# Fitting an antibody Fv to the acidic face of a DUF6884 protein

The Fv covers an acidic surface of a DUF6884 domain-containing protein, where aspartates and glutamates on helices, strands and loops surround a hydrophobic patch of tyrosine, leucine and isoleucine. All structures and binding effects here come from computation, and none is measured in a laboratory.

Target sequence: MEIGLVSCTKSKRDAAASPRDLYDESAFFRKAREYAETHHDDWYILSAKHGLLDPDGPPIDPYDDTLSGAPVARKRDWAQHVATQLQEEHILDDAERLVFHAGRDYYDELIPILTDIDATITTDTPTDGLQFGETLAWYNEQL

Starting Fv: VH: EVTLKESGPALVKPTQTLTLTCTFSGFSQTGPLFKVGWIRQPPGKALEWLANIWAEDVKAYNPSLKNRLTISKDTSKNQVVLTMTNMDPVDTATYYCARLPSISRIVWGQGTMVTVSS VL: DIQMTQSPSSLSASVGDRVTITCLASEDISNRLAWYQQKPGKAPKLLIYAASILRSGVPSRFSGSGSGTDYTLTISSLQPEDFATYYCQQNRNFPLTFGGGTKVEIK

The two are predicted to dock like this:
């Protein structure tokens, strides 16, 4: 299977919402969500606070937690937690390809851990190295 | 390996309460994607979704049956329990539990036949 | 609720025939549609998800197509083991709903 992983964003709704709706004020998140829903077999959210989230799961409260600019030790601890979640949820058993719709703060520590768990999984970072405006343009060309 | 098995009575009298248990293995009931549901199928008829439960003890019910259904989980036993009140002969069906992390990753139990008759 | 209308309700066909089953949603479901095969006394078996993606291990004679509200399951060359009832299911919106089923009988 090809599975999309979409990071949370700083922009959040003012009230509790399902994970897929909580970040709806972010242009990046809306475009990444649309891409994932039309191109991937499944997709999940990577939350700085909650780790792995079901996009259609129960409402969660808005939060300020972020990995942006976080110390490497914090990002690594978060990545180890998420890798365990992906393994225990059998996502790594089902995945042939993981596509990251996220910034480096979310995937730099995570991808090496996943590769160590299963070297047969391909990982892609389609917006790596793009600035914010370039990222939005890239999604507009795909959608 | 993910497995689910339904258990409960094969016969129930009208007006009685049905209690069905889904015993599962191979996935965490505390995981962020934990979702188990119940689906039934009357003989010769279509499948009907009944209820879901998530790890956070959030529940959803089929609106047409909401007042008759209760879903719960027993975290000590890897079990999800469905209770359906005021059983009627029209409720005769095969009852399935399923793991529903997504539609592409669904895993069904084998099902249990429940007959409602005097 | 999203209603799923499946047709035909039953059909008979010979081995080697091409079989087509249709499923109509009451509103756009954006390809969030699954096809199941069910044999007597067995749990449903997922064949196709996301309208057109074959689940691993499903024979290539099965295919799904469609978009919006109109979806089709095709069996390109019917085999004896394909006699079963087939169901569509939408997962676009809660509650999840199923089509009425199509019973395929081998002649």
């Amino acid at each position: 299977m090809e599975i999309g992983l979409v990071s949370c964003t700083k922009s959040k709704r003012d009230a509790a919402a399902s994970p897929r709706d909580l970040y709806d004020e972010s242009a990046f998140f809306r475009k990444a969500r649309e891409y994932a829903e039309t191109h991937h077999d499944d997709w999940y959210i990577l939350s700085a606070k909650h780790g792995l989230l079901d996009p259609d799961g129960p409402p969660i409260d808005p939060y300020d937690d972020t990995l942006s600019g976080a110390p490497v030790a914090r990002k690594r601890d978060w990545a180890q937690h998420v890798a365990t979640q992906l393994q225990e949820e059998h996502i790594l058993d089902d995945a042939e390809r993981l596509v990251f719709h996220a910034g480096r703060d979310y995937y730099d520590e995570l991808i090496p851990i996943l590769t160590d768990i299963d070297a047969t999984i391909t990982t892609d970072t389609p917006t790596d190295g793009l600035q914010f405006g370039e990222t939005l343009a890239w999604y507009n060309e795909q959608l | 390996e993910v497995t689910l098995k339904e258990s409960g009575p094969a016969l129930v009298k009208p007006t009685q309460t049905l209690t069905l248990t889904c015993t599962f293995s191979g996935f965490s009931q505390t995981g962020p994607l934990f979702k188990v549901g119940w689906i039934r199928q009357p003989p010769g008829k279509a499948l009907e979704w009944l209820a879901n439960i998530w790890a956070e003890d959030v529940k959803a019910y089929n609106p047409s049956l909401k007042n008759r259904l209760t879903i719960s989980k027993d975290t000590s036993k890897n079990q999800v329990v469905l209770t359906m009140t005021n059983m009627d002969p029209v409720d005769t069906a095969t009852y399935y539990c399923a793991r529903l992390p997504s539609i592409s990753r669904i895993v069904w139990g084998q099902g249990t036949m429940v007959t409602v008759s005097s | 609720d999203i209603q799923m209308t499946q047709s035909p309700s039953s059909l008979s066909a010979s081995v080697g025939d091409r079989v087509t089953i249709t499923c109509l949603a009451s509103e756009d479901i954006s390809n969030r549609l699954a096809w199941y095969q069910q044999k007597p006394g067995k749990a449903p078996k997922l064949l196709i998800y996301a309208a057109s993606i074959l689940r691993s291990g499903v024979p290539s004679r099965f295919s799904g197509s469609g978009s919006g509200t109109d979806y089709t399951l095709t069996i390109s060359s019917l085999q004896p083991e394909d006699f079963a009832t087939y169901y569509c299911q939408q997962n676009r919106n809660f509650p999840l709903t199923f089509g009425g089923g199509t019973k395929v009988e081998i002649k």

Numbering runs sequentially along each chain and follows no antibody scheme. At the start, heavy-chain CDR-H1 lies over target Y44, L52 and I91, CDR-H3 reaches target D42 and E89, and CDR-H2 rests against target P58. Each variant is made from, and compared with, the best design so far, called the template.

## The heavy-chain loops around target Y44, L52 and E89

Heavy-chain P32L ranks worse than the starting template. This CDR-H1 proline sits against target L52, Q85 and E89, and with leucine the Fv has no reliably predicted position. The compact ring probably both fits the spot and holds the loop in shape.

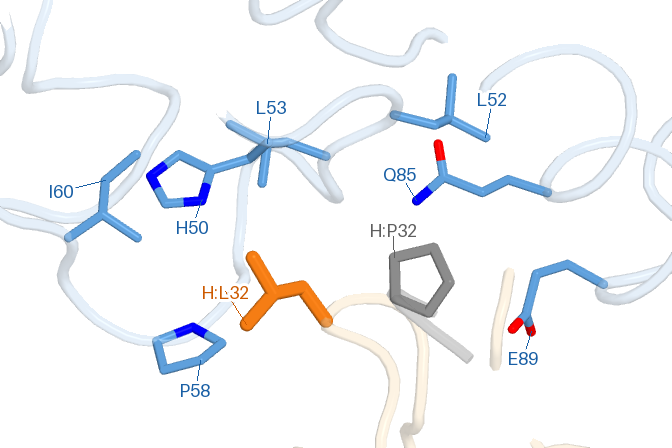
Heavy-chain P32L near target L52, Q85 and E89, with the old side chain gray, the new one orange and target residues blue. In every panel, a dashed line is a polar contact in that particular model; some don't hold up in repeat predictions, and the text doesn't count them.

Heavy-chain R105W makes the modelled interaction weaker. The CDR-H3 arginine touches target M1 and I91, hydrogen-bonds to Y44 and the E89 backbone, and forms a salt bridge with D94. The tryptophan variant yields no dependable complex, plausibly because a rigid, neutral ring cannot replace a flexible cation with several hydrogen-bond donors.

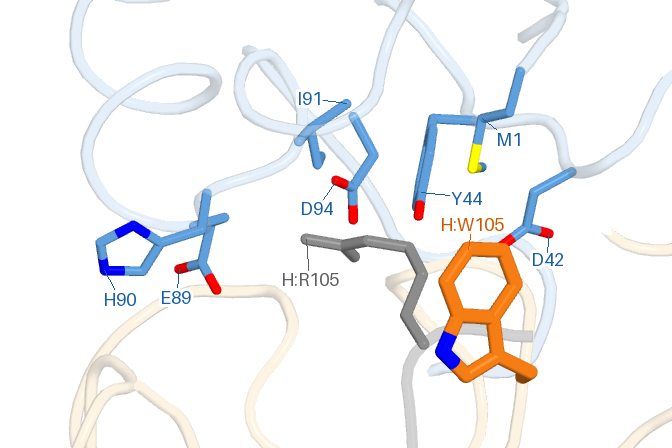
Heavy-chain R105W among target M1, Y44, E89, I91 and D94.

Heavy-chain L33I gives a poorer predicted binder. In CDR-H1, the leucine nestles among target Y44, L52, D54, E89 and I91, while its backbone hydrogen-bonds to E89. Isoleucine is similarly hydrophobic yet leaves the placement uncertain, which suggests that branching next to the backbone is a poor fit here.

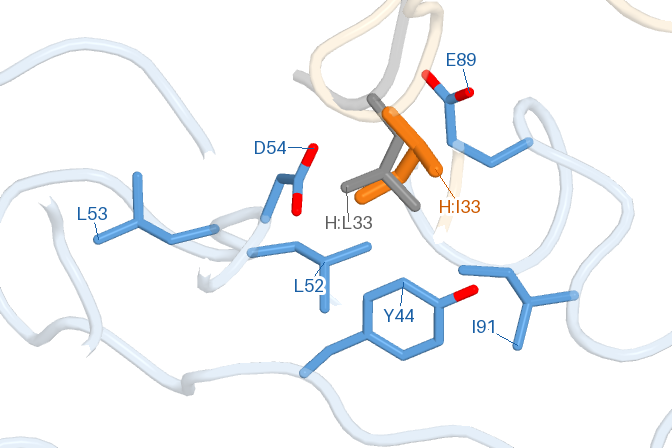
Heavy-chain L33I with target Y44, L52, D54, E89 and I91.

Heavy-chain S102T is a predicted loss. The CDR-H3 serine hydrogen-bonds to target D42. Threonine keeps the hydroxyl, so its added methyl may crowd the site or turn that hydroxyl away, though the modelled complex is too uncertain to show either.

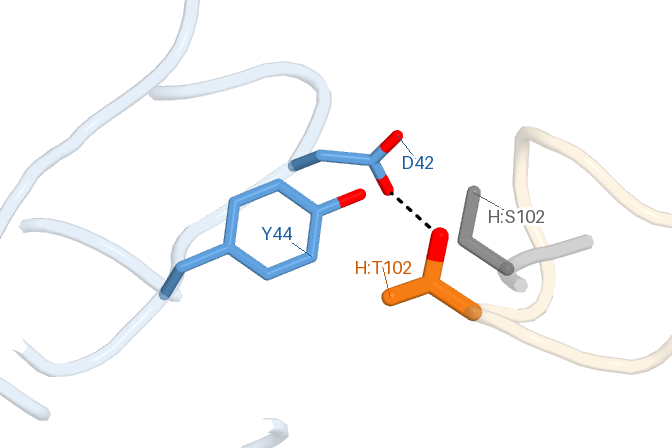
Heavy-chain S102T beside target D42 and Y44.

Heavy-chain P32N is computed to be unfavorable, and no clear binding geometry emerges. Asparagine is smaller than leucine, so bulk alone seems an unlikely explanation at this position. Both give up proline's backbone constraint and the fit of its ring against target L52, Q85 and E89.

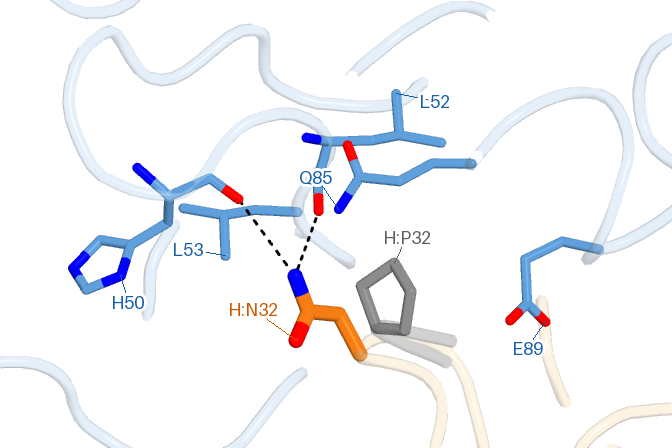
Heavy-chain P32N near target L52, Q85 and E89.

Heavy-chain F27A ranks worse. This CDR-H1 phenylalanine has no persistent target contact, so direct contacts do not explain why the alanine variant lacks a settled pose. An aromatic residue here often tucks into the antibody and supports the loop from beneath.

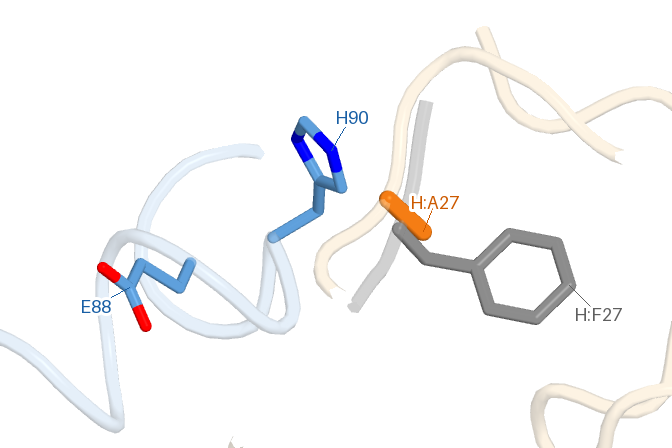
Heavy-chain F27A with target E88 and H90.

With heavy-chain L33N, the modelled interaction gets weaker. Asparagine roughly keeps leucine's branching pattern but would put a polar amide against target Y44, L52 and I91, and the Fv cannot be placed reliably. Together with the isoleucine result, this suggests that the site needs both shape and hydrophobicity.

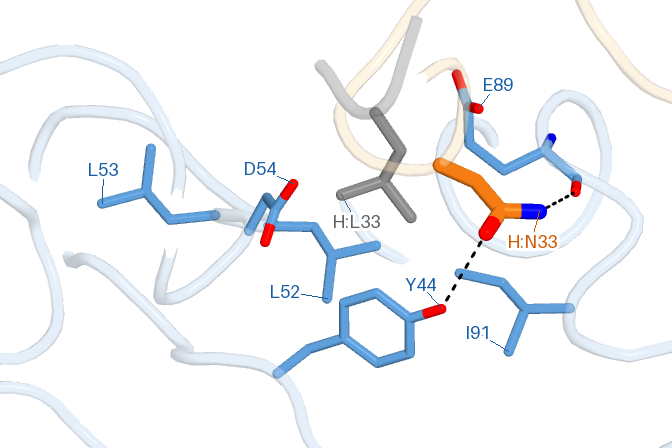
Heavy-chain L33N among target Y44, L52, E89 and I91.

Heavy-chain P32M is a poorer predicted binder, with no trustworthy pose. Flexible, nonpolar methionine might be expected to adapt to target L52, so the result again points to proline's ring and backbone geometry. The starting Fv remains the template.

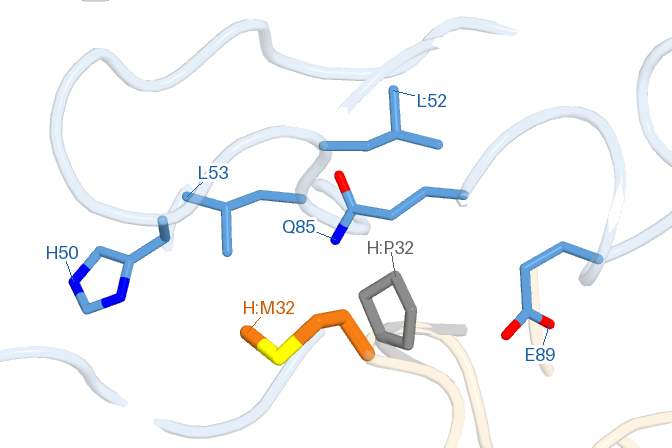
Heavy-chain P32M near target L52, Q85 and E89.

## The interface edges near target R20 and H90

Light-chain R32L ranks about the same and is not carried forward. The CDR-L1 arginine forms a salt bridge with target D56 but also lies near the positive charge of target R20. Leucine makes no lasting contact, so losing an attraction and a repulsion may roughly cancel out. Heavy-chain V2 also loses its contact with target H90.

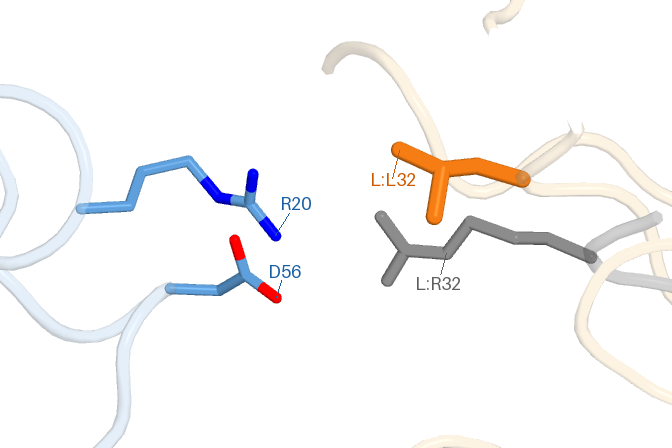
Light-chain R32L with target R20 and D56.

Heavy-chain F27S is computed to be unfavorable, leaving the Fv's position unresolved. As with alanine, there is no steady target contact to lose. The shared result fits the idea that CDR-H1 depends on the large ring for internal support.

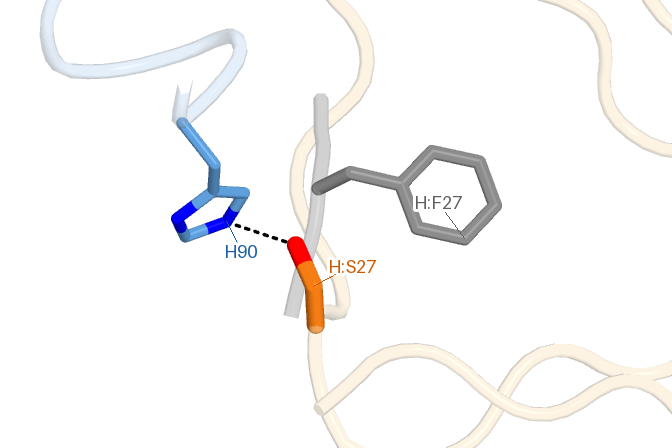
Heavy-chain F27S with target H90.

## The target segment from E37 to D42

Heavy-chain I103R brings a large predicted gain and becomes the template. The CDR-H3 isoleucine has no stable partner, whereas arginine lies against target E37 and hydrogen-bonds to the backbone of E37, H40 and D41. Here a target helix gives way to a loop, and such junctions often expose carbonyl oxygens. Arginine's reach, positive charge and multiple donors probably suit that arrangement.

Next door, heavy-chain S104 gains a backbone hydrogen bond to target D42. Heavy-chain V2 and G26 lose their contacts with target H90, and heavy-chain P32 loses target Q85, but the new bonds apparently outweigh those losses.

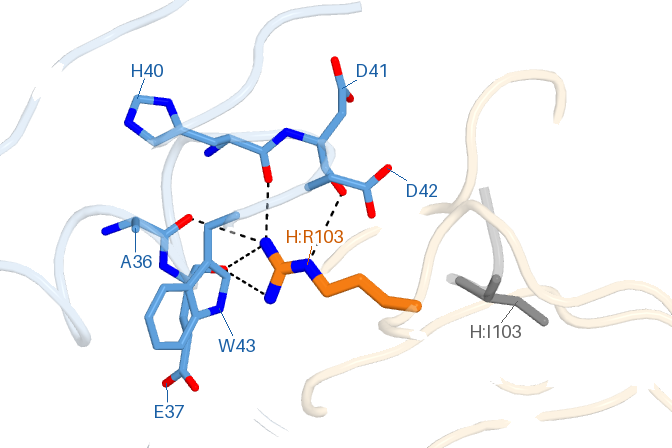
Heavy-chain I103R with target E37, H40, D41 and D42.

Light-chain I53V makes the modelled interaction stronger and joins the template. In CDR-L2, isoleucine only grazes target E37, while valine settles against target T38. Valine is one carbon smaller with the same branching near the backbone, which may let it sit more comfortably on the helix.

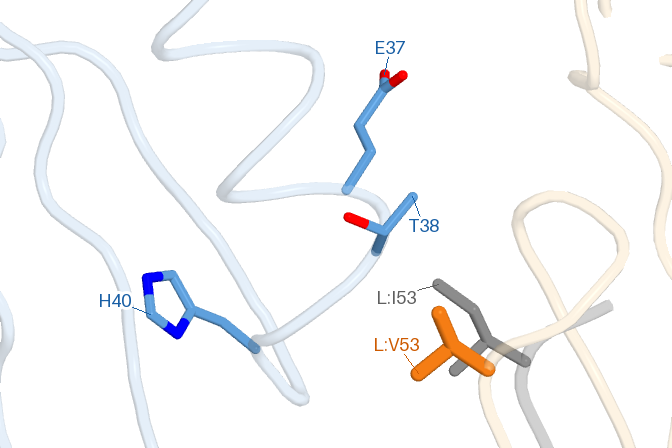
Light-chain I53V beside target E37, T38 and H40.

## The heavy chain facing target D54, D56 and E89

Heavy-chain P101G leaves the ranking essentially unchanged, so the template keeps proline. Either residue at this CDR-H3 position only brushes target D54, and the changes occur nearby. Heavy-chain P32, L33 and S102 gain packing against target Q85, L52 and D42, respectively. In exchange, heavy-chain L33 loses target I91, and heavy-chain R105 loses a salt bridge to target D42 and a hydrogen bond to Y44. The trade appears to be even.

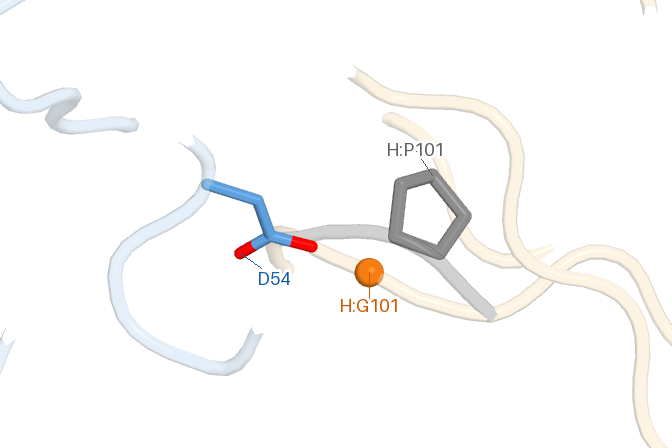
Heavy-chain P101G near target D54.

Heavy-chain K35Q gives a better predicted binder and is carried forward. This CDR-H1 lysine forms a salt bridge with target D54 in the starting Fv, but in the current template it merely skims D56. Glutamine has only marginal contact with those two aspartates. A lysine without a close partner may cost more to strip of water than it returns, even on an acidic surface.

The benefit could also be indirect. Heavy-chain P32 and L33 regain target Q85 and L52, and heavy-chain R105 recovers its hydrogen bond to the target E89 backbone while giving up its salt bridge to D42. Heavy-chain S102 loses a hydrogen bond to target Y44.

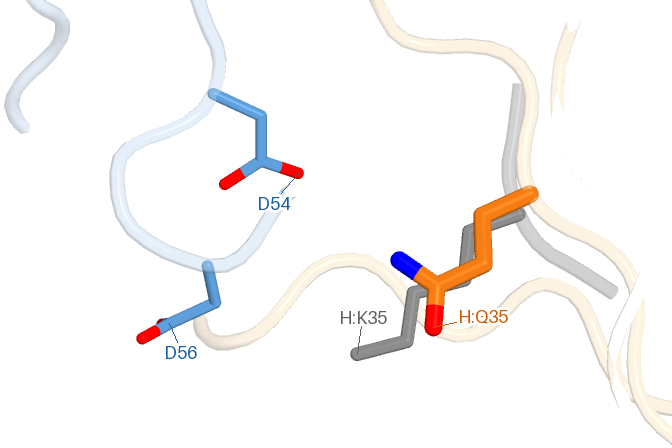
Heavy-chain K35Q with target D54 and D56.

Heavy-chain R105P ranks far worse. The template's arginine hydrogen-bonds to the backbone of target E89, and with proline there is no credible docked arrangement. Proline cannot donate that bond and may also distort CDR-H3, which could account for the size of the predicted loss.

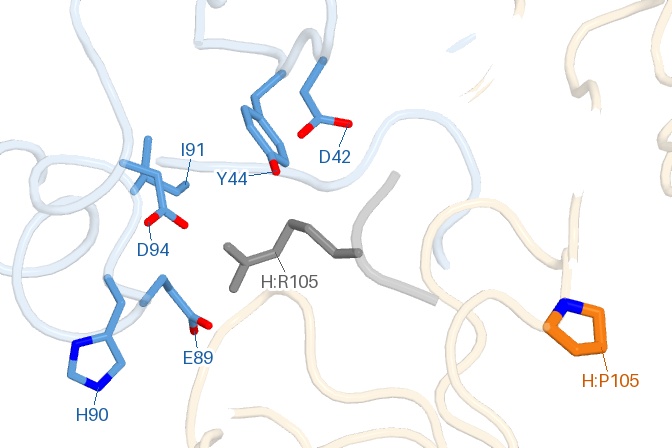
Heavy-chain R105P, laid onto the template's pose, with target D42, Y44, E89 and D94.

Heavy-chain P101G, now on the template carrying heavy-chain Q35, is computed to be favorable and is kept. Proline lightly touches target D54, and glycine does little more with D54 and D56. However, heavy-chain S102 gains packing and a hydrogen bond with target Y44, and heavy-chain S104 gains contact with target M1. Heavy-chain R103 loses its packing against target W43, and light-chain Y49 its hydrogen bond to the target D41 backbone.

Glycine's flexibility may help its CDR-H3 neighbors settle. Since the same mutation is neutral alongside heavy-chain K35, its predicted value appears to depend on that position.

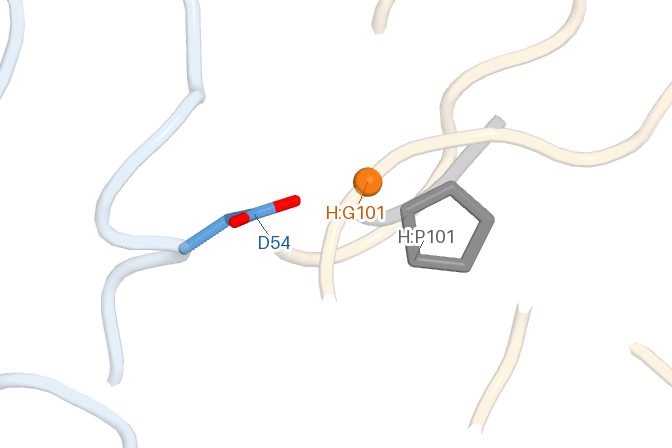
Heavy-chain P101G beside target D54.

## The interface as a whole

The best design combines heavy-chain K35Q/P101G/I103R with light-chain I53V. It ranks far better than the start, and its interface is predicted with confidence.

Final Fv: VH: EVTLKESGPALVKPTQTLTLTCTFSGFSQTGPLFQVGWIRQPPGKALEWLANIWAEDVKAYNPSLKNRLTISKDTSKNQVVLTMTNMDPVDTATYYCARLGSRSRIVWGQGTMVTVSS VL: DIQMTQSPSSLSASVGDRVTITCLASEDISNRLAWYQQKPGKAPKLLIYAASVLRSGVPSRFSGSGSGTDYTLTISSLQPEDFATYYCQQNRNFPLTFGGGTKVEIK

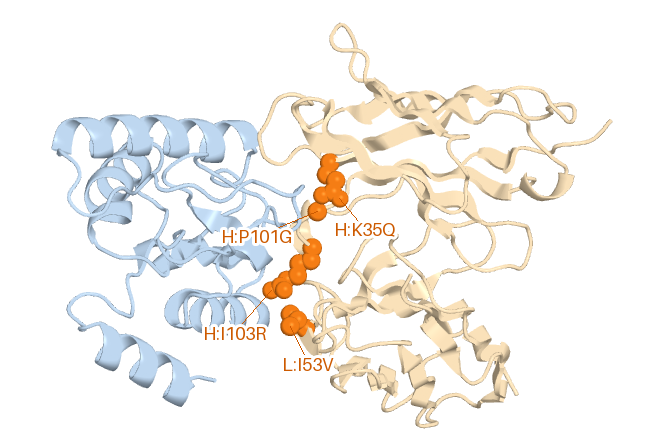
The whole final complex, with the target pale blue, the Fv pale orange and the side chains that differ from the start as orange spheres.

The predictions favor a closely fitted nonpolar pair in CDR-H1: heavy-chain P32 and L33 over target L52 and E89, with the leucine also reaching Y44 and heavy-chain F27 probably supporting the loop. In CDR-H3 they favor hydrogen-bond donors: a small serine at heavy-chain 102 for target D42 and Y44, arginine at 103 for the backbone of target E37, H40 and D41, and arginine at 105 for target E89. Heavy-chain W54 and V58 on target P58, heavy-chain S104 on target D42, and light-chain Y49 on target R20 and D56 also form part of the modelled interface, though no variant tests them.

Around that core, the predictions prefer a compact valine at light-chain 53, a neutral glutamine at heavy-chain 35 and, with that glutamine present, glycine at heavy-chain 101. They disfavor replacing heavy-chain P32 or R105, shrinking F27, altering the branching or polarity of L33, and adding a methyl to S102. Although this surface is acidic, positive charge is predicted to help mainly where the side chain reaches well-placed oxygens, including those of the target's backbone.